User: The target is a bacterial 3-oxoadipate CoA-transferase, possibly just one domain of it. The site is mostly loops, with some helix and strand.

Target sequence: MIDKQTSDLLEVVSRVNEGDTVAIGGFGGAGSPNMLIDALIKNKNAKNLVIVTNNAGQKEEGIAALLKAGKVRKIICSFPRMKDSWVFEDLYRKGEIELELVPQGNMAERLRASGAGIGAFFTPTGYGTALAEGKETREIDGVNYVLEYPIRVDVALIKAAVADRYGNLTYKKTARNFGPVMAMAAKTTIAEVSEVVEAGQLDPECVVTPGIYVNVFIKV

Starting binder, a 67-residue miniprotein: MTELEKAYEELAEAYEEYKGGGSEEEFEEAWEKFKDAADENPEEVPVEYRLMSMEEVAEEILKELNQ

Backbone model:
């Protein structure tokens, strides 16, 4: 019987290694996978991480706590600053964290390319701006393109609304929710879910993240 | 008017109201909409805004609108 639910939080986060690229999903009302993040902070092998995320966190909680613990060498996001983002701001001002700015659309496509096994792609997005500095460009049929590469993800930590035992996931809100594309991109996907239902209770047509992309999940 | 132009104007308006004692929550909501519009039109928004606070961006936009 397939059952991807676990309560072994320490084993789950032990799957993150030094230098890993870790995608951390989450947004406003749906929240971040804070139980997984807090456990990751306790994993002594989790260091020098590259974090792919929507923002750099608030106060000293969640992603900001991960930054404050000294676990992160680089962050990839579209807008790192938000209300009370003093942990990120301090690290960045001191030069203690590297930042790569990637607009959300580009991030989604670069994650999709990783999940699809696409080695690189040309996009018109960012041409002629600072976002394209240092990137190869090419004119195709009169339109200027920028060469983009996939974002390789070792582990995804995502937040979802409902799971069944197979790891099929639904989400409370999907706009700007990177969980689905992060799950597709990652070698290992770990989900934090709000509710668990029995097999057959999820309409297959409404599943946003099929269980094949989810290795394990924890109910909060 | 484009969605980006609307986002610029709404952010500036919400900021002026906030400075006058109005709602910070409404200013924050306008900021979230602005970020969405910027990510849909990354070529049309200065990259520097991504490292600035919502107040700093709103000030720059007000300067541009008042030129």
């Amino acid at each position: 019987m397939i059952d991807k639910q676990t309560s072994d939080l320490l084993e789950v986060v032990s799957r993150v290694n030094e230098g890993d690229t870790v995608a951390i999903g989450g947004f406003g009302g749906a929240g971040s996978p804070n139980m997984l993040i807090d456990a990751l902070i306790k994993n002594k092998n989790a260091k020098n991480l590259v974090i792919v995320t929507n923002n750099a966190g608030q106060k000293e909680e969640g992603i900001a706590a991960l930054l404050k613990a000294g676990k992160v060498r680089k962050i990839i996001c579209s807008f790192p600053r938000m209300k009370d983002s003093w942990v990120f701001e301090d690290l960045y001002r001191k030069g203690e964290i590297e930042l790569e700015l990637v607009p959300q659309g580009n991030m989604a496509e670069r994650l999709r390319a990783s999940g699809a096994g696409i080695g690189a792609f040309f996009t018109p997005t960012g041409y002629g701006t600072a976002l394209a500095e240092g990137k190869e460009t090419r004119e195709i049929d009169g339109v200027n393109y920028v060469l983009e590469y996939p974002i390789r993800v070792d582990v995804a930590l995502i937040k979802a609304a409902v799971a069944d035992r197979y790891g099929n996931l639904t989400y409370k809100k999907t706009a700007r929710n990177f969980g689905p594309v992060m799950a597709m991109a990652a070698k290992t996907t770990i989900a934090e879910v709000s509710e668990v239902v029995e097999a057959g209770q999820l309409d297959p047509e409404c599943v946003v993240t099929p269980g094949i992309y989810v290795n394990v999940f924890i109910k909060v | 008017m484009t969605e980006l132009e609307k986002a610029y104007e709404e952010l500036a308006e919400a900021y002026e109201e906030y400075k006058g004692g109005g709602s910070e929550e409404e200013f924050e909501e306008a900021w979230e909409k602005f970020k969405d519009a910027a990510d849909e039109n990354p070529e049309e928004v200065p990259v520097e805004y991504r490292l600035m606070s919502m107040e700093e961006v709103a000030e720059e936009i007000l300067k541009e609108l008042n030129q």

How do they meet?

Reply: The binder's second helix lies against target Phe79 and forms salt bridges with Lys83 and Arg176. The following loop meets the target around Thr125, the third helix covers Leu101 and Leu131, and the fourth reaches Arg81. All structures and binding changes here are computed, not measured in a lab.

User: Does a mutant with methionine in place of Asp36, aspartate in place of Glu40 and asparagine in place of Glu43 bind more tightly or more loosely?

Reply: More tightly, by prediction. Met36 still rests against target Arg176, while the salt bridge passes to Asp40. In the binder's loop, Asn43 hydrogen-bonds to the target backbone at both Pro124 and Gly126, where glutamate bonds only to Gly126. Either may help, though their effects cannot be separated. These mutations carry forward as the baseline, the best design so far.

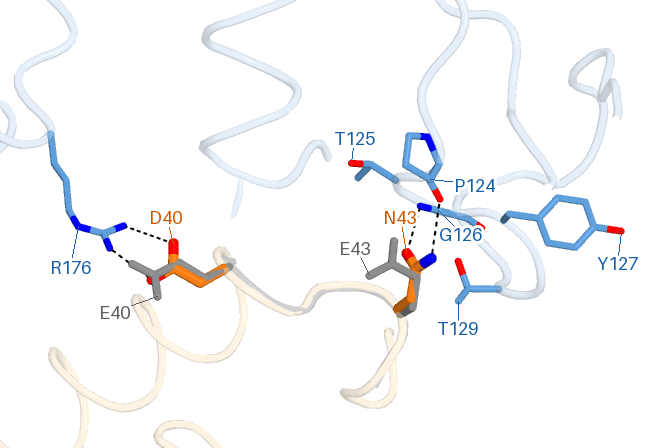
Asn43 and Asp40 near target Pro124, Gly126 and Arg176, with old side chains gray, new ones orange and target residues blue. Throughout, dashed lines are the polar contacts of just the one model drawn; only those that persist from model to model count as bonds in the text.

User: Suppose the binder has glutamate in place of Leu51, tryptophan in place of Met52 and tyrosine in place of Glu56. What happens?

Reply: Predicted binding weakens. Glu51 loses leucine's contact with target Tyr92 and brings a charge beside Leu99 and Leu101. Tyr56 cannot keep the salt bridge to target Arg81, and Trp52, like methionine, only grazes that arginine. The baseline stays.

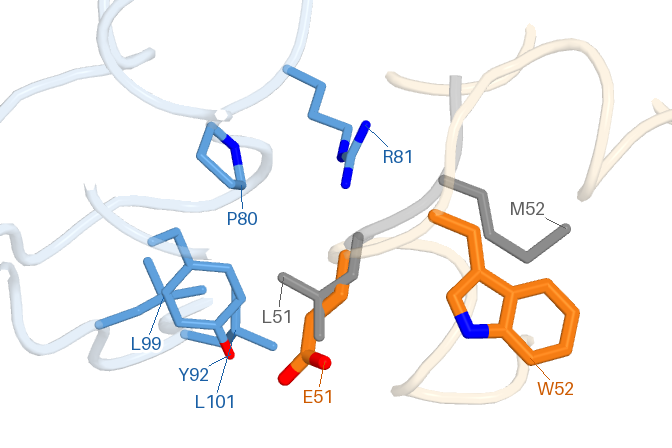
Glu51 and Trp52 with target Arg81, Tyr92, Leu99 and Leu101.

User: Do tryptophan in place of Asp39, methionine in place of Pro42 and tryptophan in place of Leu51 leave binding unchanged?

Reply: No, predicted binding falls sharply, and no reliable complex emerges. In the baseline, Asp39 hydrogen-bonds to target Ser78 and the Gln104 backbone, while Pro42 sits against Pro103 and Thr125. Larger side chains may not fit these close contacts.

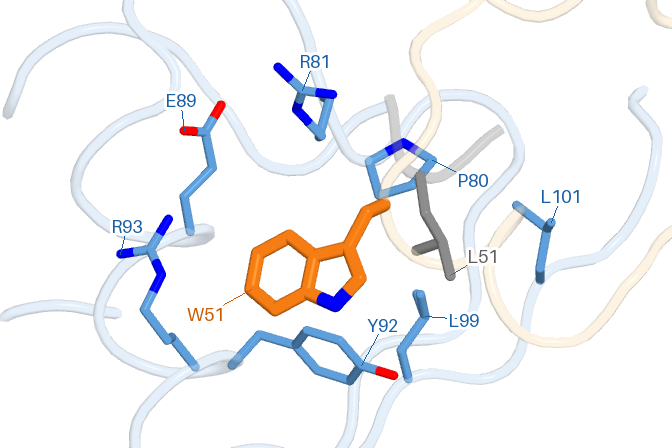
Trp51 with target Arg81, Tyr92, Leu99 and Leu101.

User: Is it favourable or unfavourable to put glutamine in place of Met36, glutamate in place of Arg50 and tyrosine in place of Met52?

Reply: Strongly unfavourable, as modelled. Arg50 lies along target Phe79, Leu101 and Pro103 and donates a hydrogen bond to the Ser78 backbone. Glutamate, shorter and unable to donate, loses that bond and Pro103, a plausible cause. Gln36 and Tyr52 keep their predecessors' contacts.

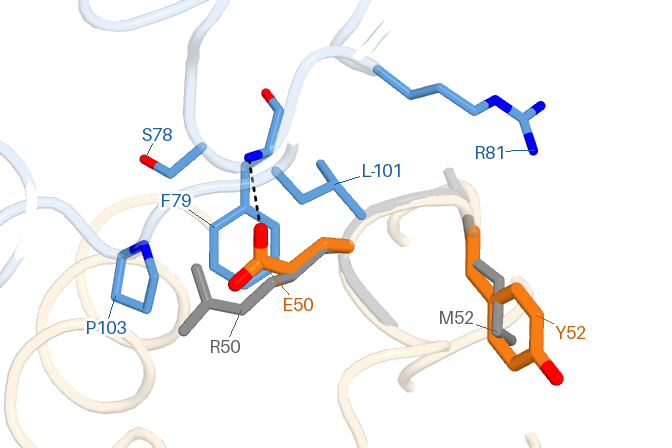
Glu50 and Tyr52 with target Ser78, Phe79, Arg81 and Pro103.

User: Does binding get worse or better with aspartate in place of Met36, isoleucine in place of Val47 and phenylalanine in place of Leu51?

Reply: Much worse, the prediction says, and the contacts don't explain it. Asp36 regains its salt bridge to target Arg176, Ile47 adds Leu101 to valine's partners Ala130 and Leu131, and Phe51 touches everything leucine does.

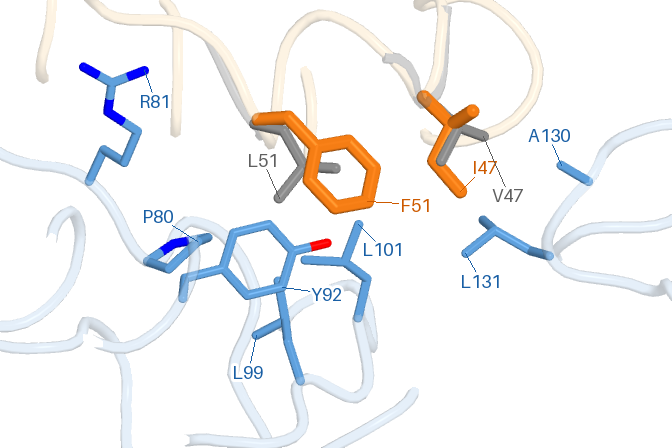
Phe51 and Ile47 with target Tyr92, Leu101, Ala130 and Leu131.

User: Is a mutant with leucine in place of Met36, phenylalanine in place of Asn43 and isoleucine in place of Leu51 worse than the baseline?

Reply: Yes, it is predicted to be far worse. Phenylalanine's ring cannot make Asn43's two hydrogen bonds to the target backbone, which may be the main cost. Ile51 keeps target Leu101 but loses Tyr92 and Leu99, while Leu36 stays against Arg176.

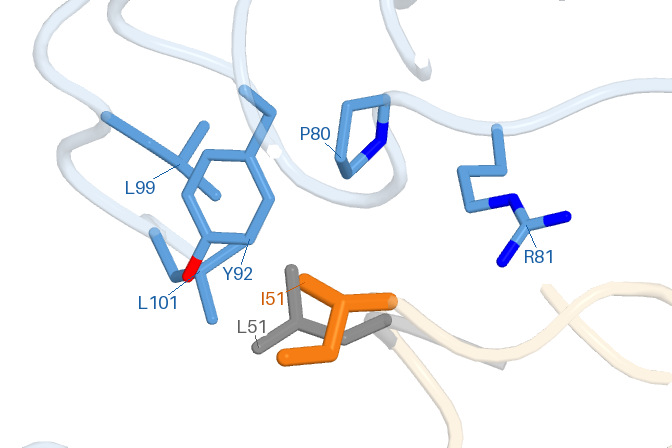
Ile51 with target Arg81, Tyr92, Leu99 and Leu101.

User: Is binding tighter or looser with threonine in place of Glu24, glutamate in place of Asp39 and valine in place of Asn43?

Reply: Looser, by prediction. Thr24 drops the salt bridge to target Lys83, and nonpolar Val43 only brushes the loop that asparagine bonds to. Glu39 keeps aspartate's hydrogen bonds, though not its contact with target Pro103, so the other two look likelier causes.

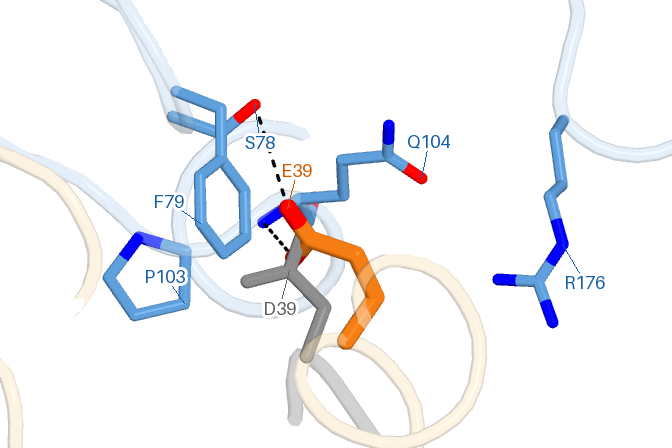
Glu39 with target Ser78, Phe79, Pro103 and Gln104.

User: Suppose tyrosine goes in place of Met36, valine in place of Arg50 and glycine in place of Glu56. What follows?

Reply: Computed binding weakens greatly, and the binder sits differently. Val50 meets target Phe27 and Phe178 instead of arginine's partners, while Tyr36 and Gly56 make no lasting contact. Losing the links to target Ser78 and Arg81 together may unseat the binder.

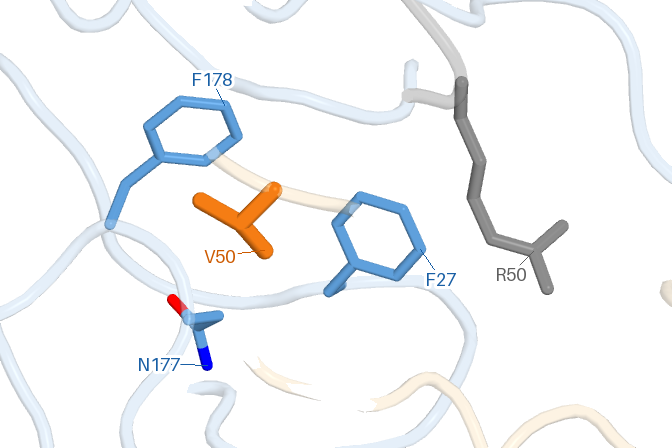
Val50 with target Phe27, Asn177 and Phe178, the baseline binder overlaid on the mutant's pose.

User: Is binding unchanged with alanine in place of Glu24, valine in place of Lys35 and tyrosine in place of Arg50?

Reply: No, it is expected to drop steeply, and the binder's placement is uncertain. The mutations remove an acid that pairs with target Lys83 and two long, flexible side chains that lie against Phe79. A rigid tyrosine may be a poor substitute for arginine's reach.

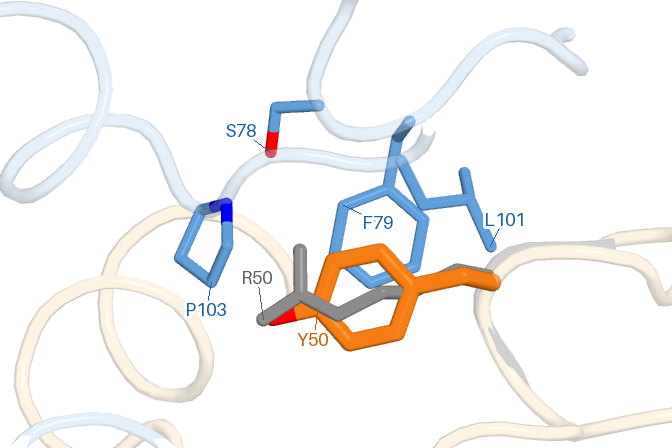
Tyr50 with target Ser78, Phe79, Leu101 and Pro103.

User: Are tyrosine in place of Glu28, alanine in place of Lys35 and isoleucine in place of Val47 favourable together?

Reply: They are predicted to be very unfavourable. Tyr28 touches target Lys83 without a salt bridge, and Ala35 still meets Phe79. Binder Glu24 and Glu56 lose their salt bridges too, although Glu25 gains one. Ile47 again reaches target Leu101 in a much weaker mutant, so its extra bulk may disturb the fit.

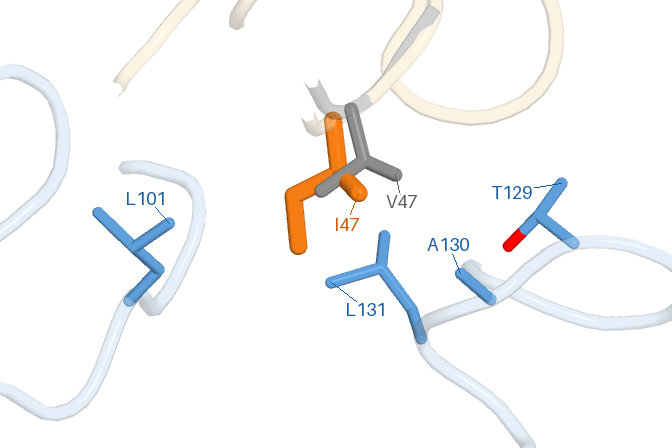
Ile47 with target Leu101, Thr129, Ala130 and Leu131.

User: Does binding get worse or better with alanine in place of Asp39, lysine in place of Val47 and lysine in place of Arg50?

Reply: Far worse in the prediction, with no dependable pose. Alanine lacks Asp39's hydrogen-bonding group, and Lys47 would bring charge to target Ala130 and Leu131. Lys50 preserves the positive charge but lacks arginine's flat tip. Any of these could matter.

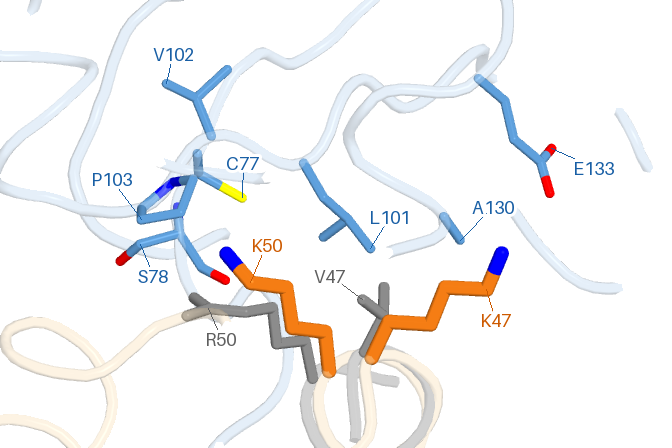
Lys50 and Lys47 with target Ser78, Leu101, Pro103 and Ala130, the mutant overlaid on the baseline's pose.

User: Is the binder worse with arginine in place of Glu28, arginine in place of Lys35 and tyrosine in place of Glu56?

Reply: Yes, modelled binding is worse. Arg28 trades a salt bridge with target Lys83 for one with Asp84, and binder Glu55 picks up Lys83. Arg35 stays on target Phe79. Tyr56 again gives up target Arg81, and binder Leu51 slips off Tyr92 and Leu99, losses that may outweigh the new pairings.

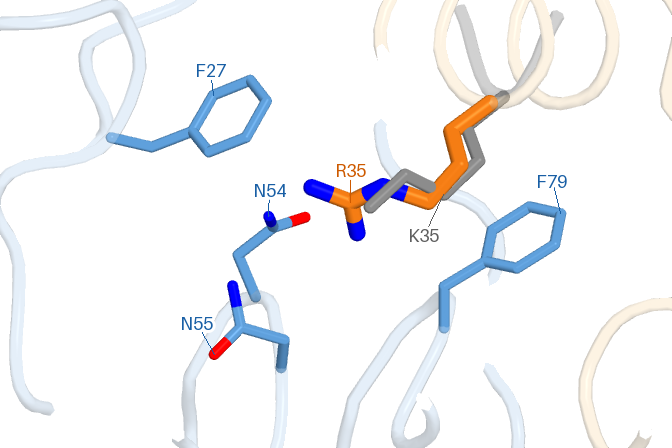
Arg35 with target Phe27, Asn54, Asn55 and Phe79.

User: Do tyrosine in place of Lys35, tryptophan in place of Arg50 and tryptophan in place of Glu56 tighten or loosen binding?

Reply: They loosen it greatly, by prediction, leaving no trustworthy arrangement. Two bulky rings may crowd target Phe79, where lysine and arginine fit, and the third cannot form a salt bridge with Arg81.

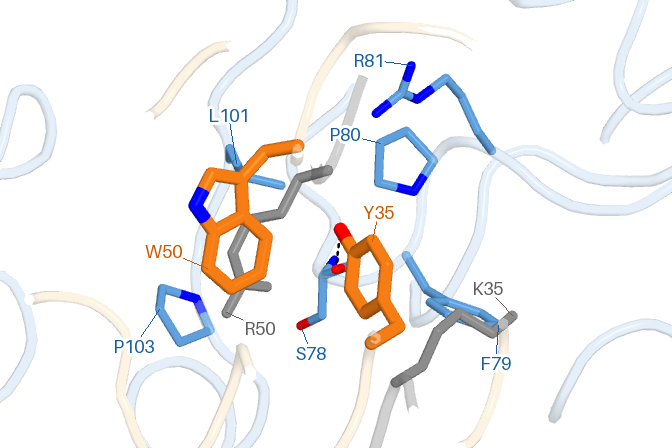
Trp50 and Tyr35 with target Ser78, Phe79, Arg81 and Leu101.

User: Suppose the mutant has proline in place of Glu24, lysine in place of Ala38 and glutamine in place of Arg50. What happens?

Reply: Predicted binding weakens sharply, and the complex is poorly defined. Proline removes an acid facing target Lys83, lysine needs more room than Ala38 takes against Phe79, and glutamine may be too short to reach the Ser78 backbone.

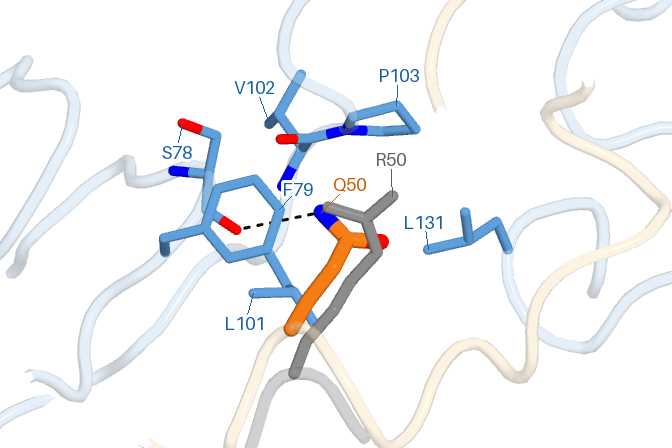
Gln50 with target Ser78, Phe79, Leu101 and Pro103.

User: Do aspartate in place of Glu24, isoleucine in place of Leu51 and leucine in place of Val57 leave binding unchanged?

Reply: No, predicted binding goes up, and this mutant becomes the baseline. Asp24 keeps the salt bridge to target Lys83. Ile51 retains target Leu101 and its backbone hydrogen bond to Arg81, but loses Tyr92 and Leu99, which therefore seem dispensable. Leu57, like valine, has no steady target contact. Meanwhile, binder Trp31 moves from target Phe79 to Arg81 and Met82, and Lys35 gains a hydrogen bond to the Arg81 backbone. That resettling may explain the gain, but no single mutation can be credited, and Ile51 also appears in a much weaker mutant.

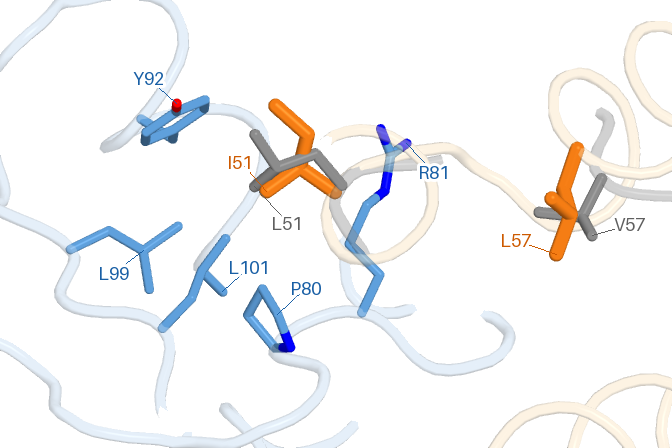
Ile51 and Leu57 with target Arg81, Tyr92, Leu99 and Leu101.

User: Is it favourable or unfavourable to put arginine in place of Glu28, isoleucine in place of Met36 and glutamate in place of Ala38?

Reply: Highly unfavourable, as computed, with no convincing pose. Arg28 would put a positive charge near target Lys83, and branched Ile36 replaces a flexible partner for Arg176. Glu38, like lysine earlier, may be too large and polar beside target Phe79.

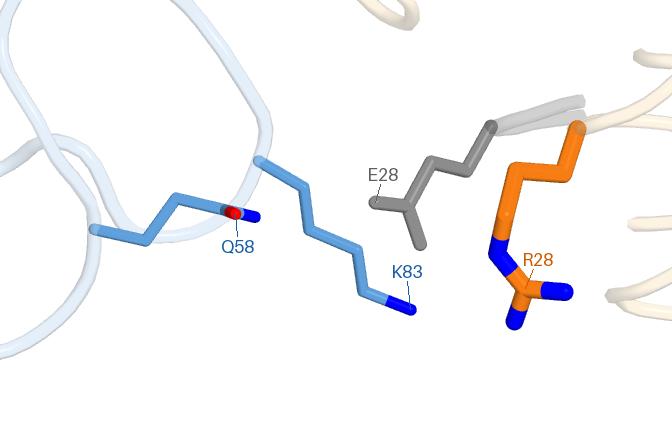
Arg28 with target Gln58 and Lys83.

User: Does binding get worse or better with lysine in place of Glu32, proline in place of Lys35 and glutamine in place of Arg50?

Reply: Much worse, by prediction, and where the binder sits is unclear. Glu32 only skims target Met82, so the other mutations look more important. Proline removes Lys35's bond to the target backbone and probably distorts the helix, while Arg50 is lost again.

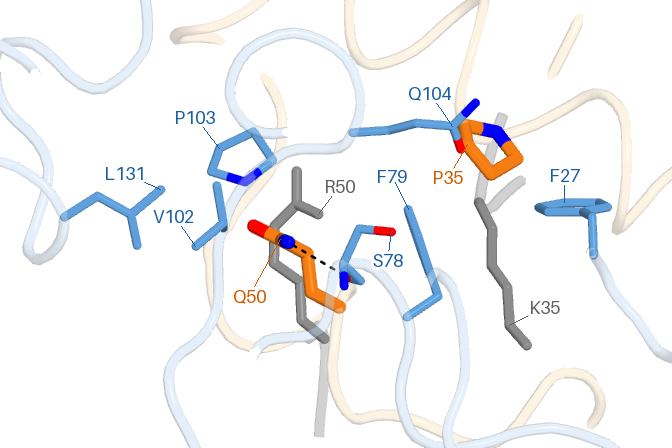
Gln50 and Pro35 with target Ser78, Phe79, Pro103 and Gln104.

User: Is a mutant with aspartate in place of Glu28, aspartate in place of Ser53 and phenylalanine in place of Glu56 worse than the baseline?

Reply: Yes, it is predicted to be worse. Asp28 gains a salt bridge to target Lys83, but Phe56 forfeits the one to Arg81, which Asp53, like serine, only grazes. Binder Trp31 also shifts back onto target Phe79. Losing the acid at 56 is a plausible cause.

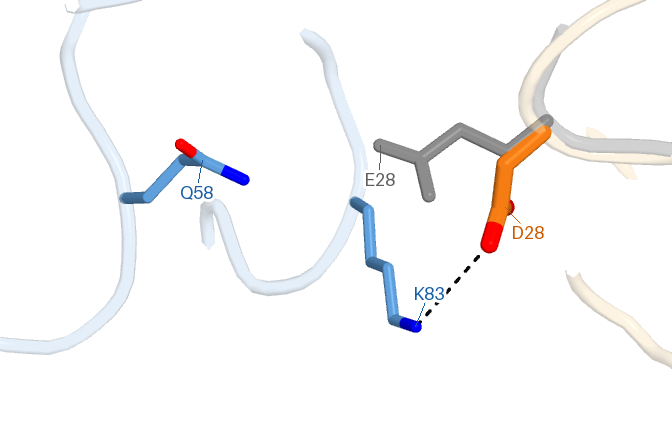
Asp28 with target Gln58 and Lys83.

User: Which design is best overall?

Reply: The one carrying Asp24, Met36, Asp40, Asn43, Ile51 and Leu57. It is predicted to bind far better than the starting design, with a confidently modelled interface.

Final sequence: MTELEKAYEELAEAYEEYKGGGSDEEFEEAWEKFKMAADDNPNEVPVEYRIMSMEELAEEILKELNQ

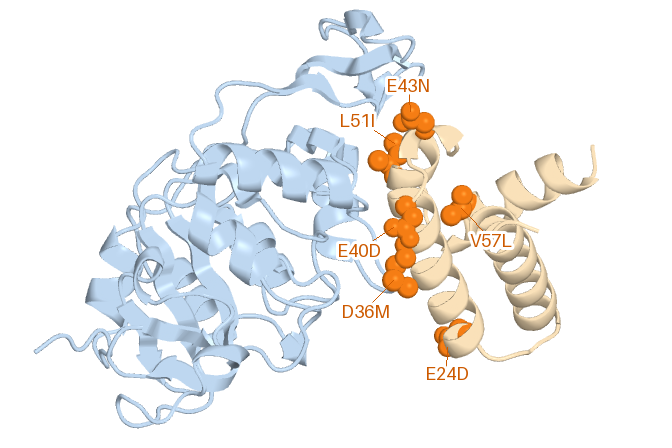
The final complex, target pale blue and binder pale orange, with side chains that differ from the start as orange spheres.

User: What does this target want from a binder?

Reply: Mutations always come in groups here, so each preference is an inference. The predictions most consistently favour arginine at binder position 50, spanning target Phe79, Leu101 and Pro103 and bonding to the Ser78 backbone. Every mutant replacing it fares far worse. Nearby, they favour Asp39 for hydrogen bonds to target Ser78 and Gln104, with Lys35 and a small Ala38 against Phe79.

Around that centre, they favour acids facing the target's positive charges: binder positions 24 and 28 near Lys83, 40 at Arg176 and 56 at Arg81. In the binder's loop, Pro42 supplies packing and Asn43 bonds to the target backbone. Hydrophobic contact comes from binder Trp31 and Met36, a compact valine at 47, and leucine or isoleucine at 51.

The predictions discourage replacing Arg50, removing the acid at 56, making 43 nonpolar, enlarging 38 or 47, and putting a ring or a charge at 51. Extra contacts alone are no guarantee of better predicted binding.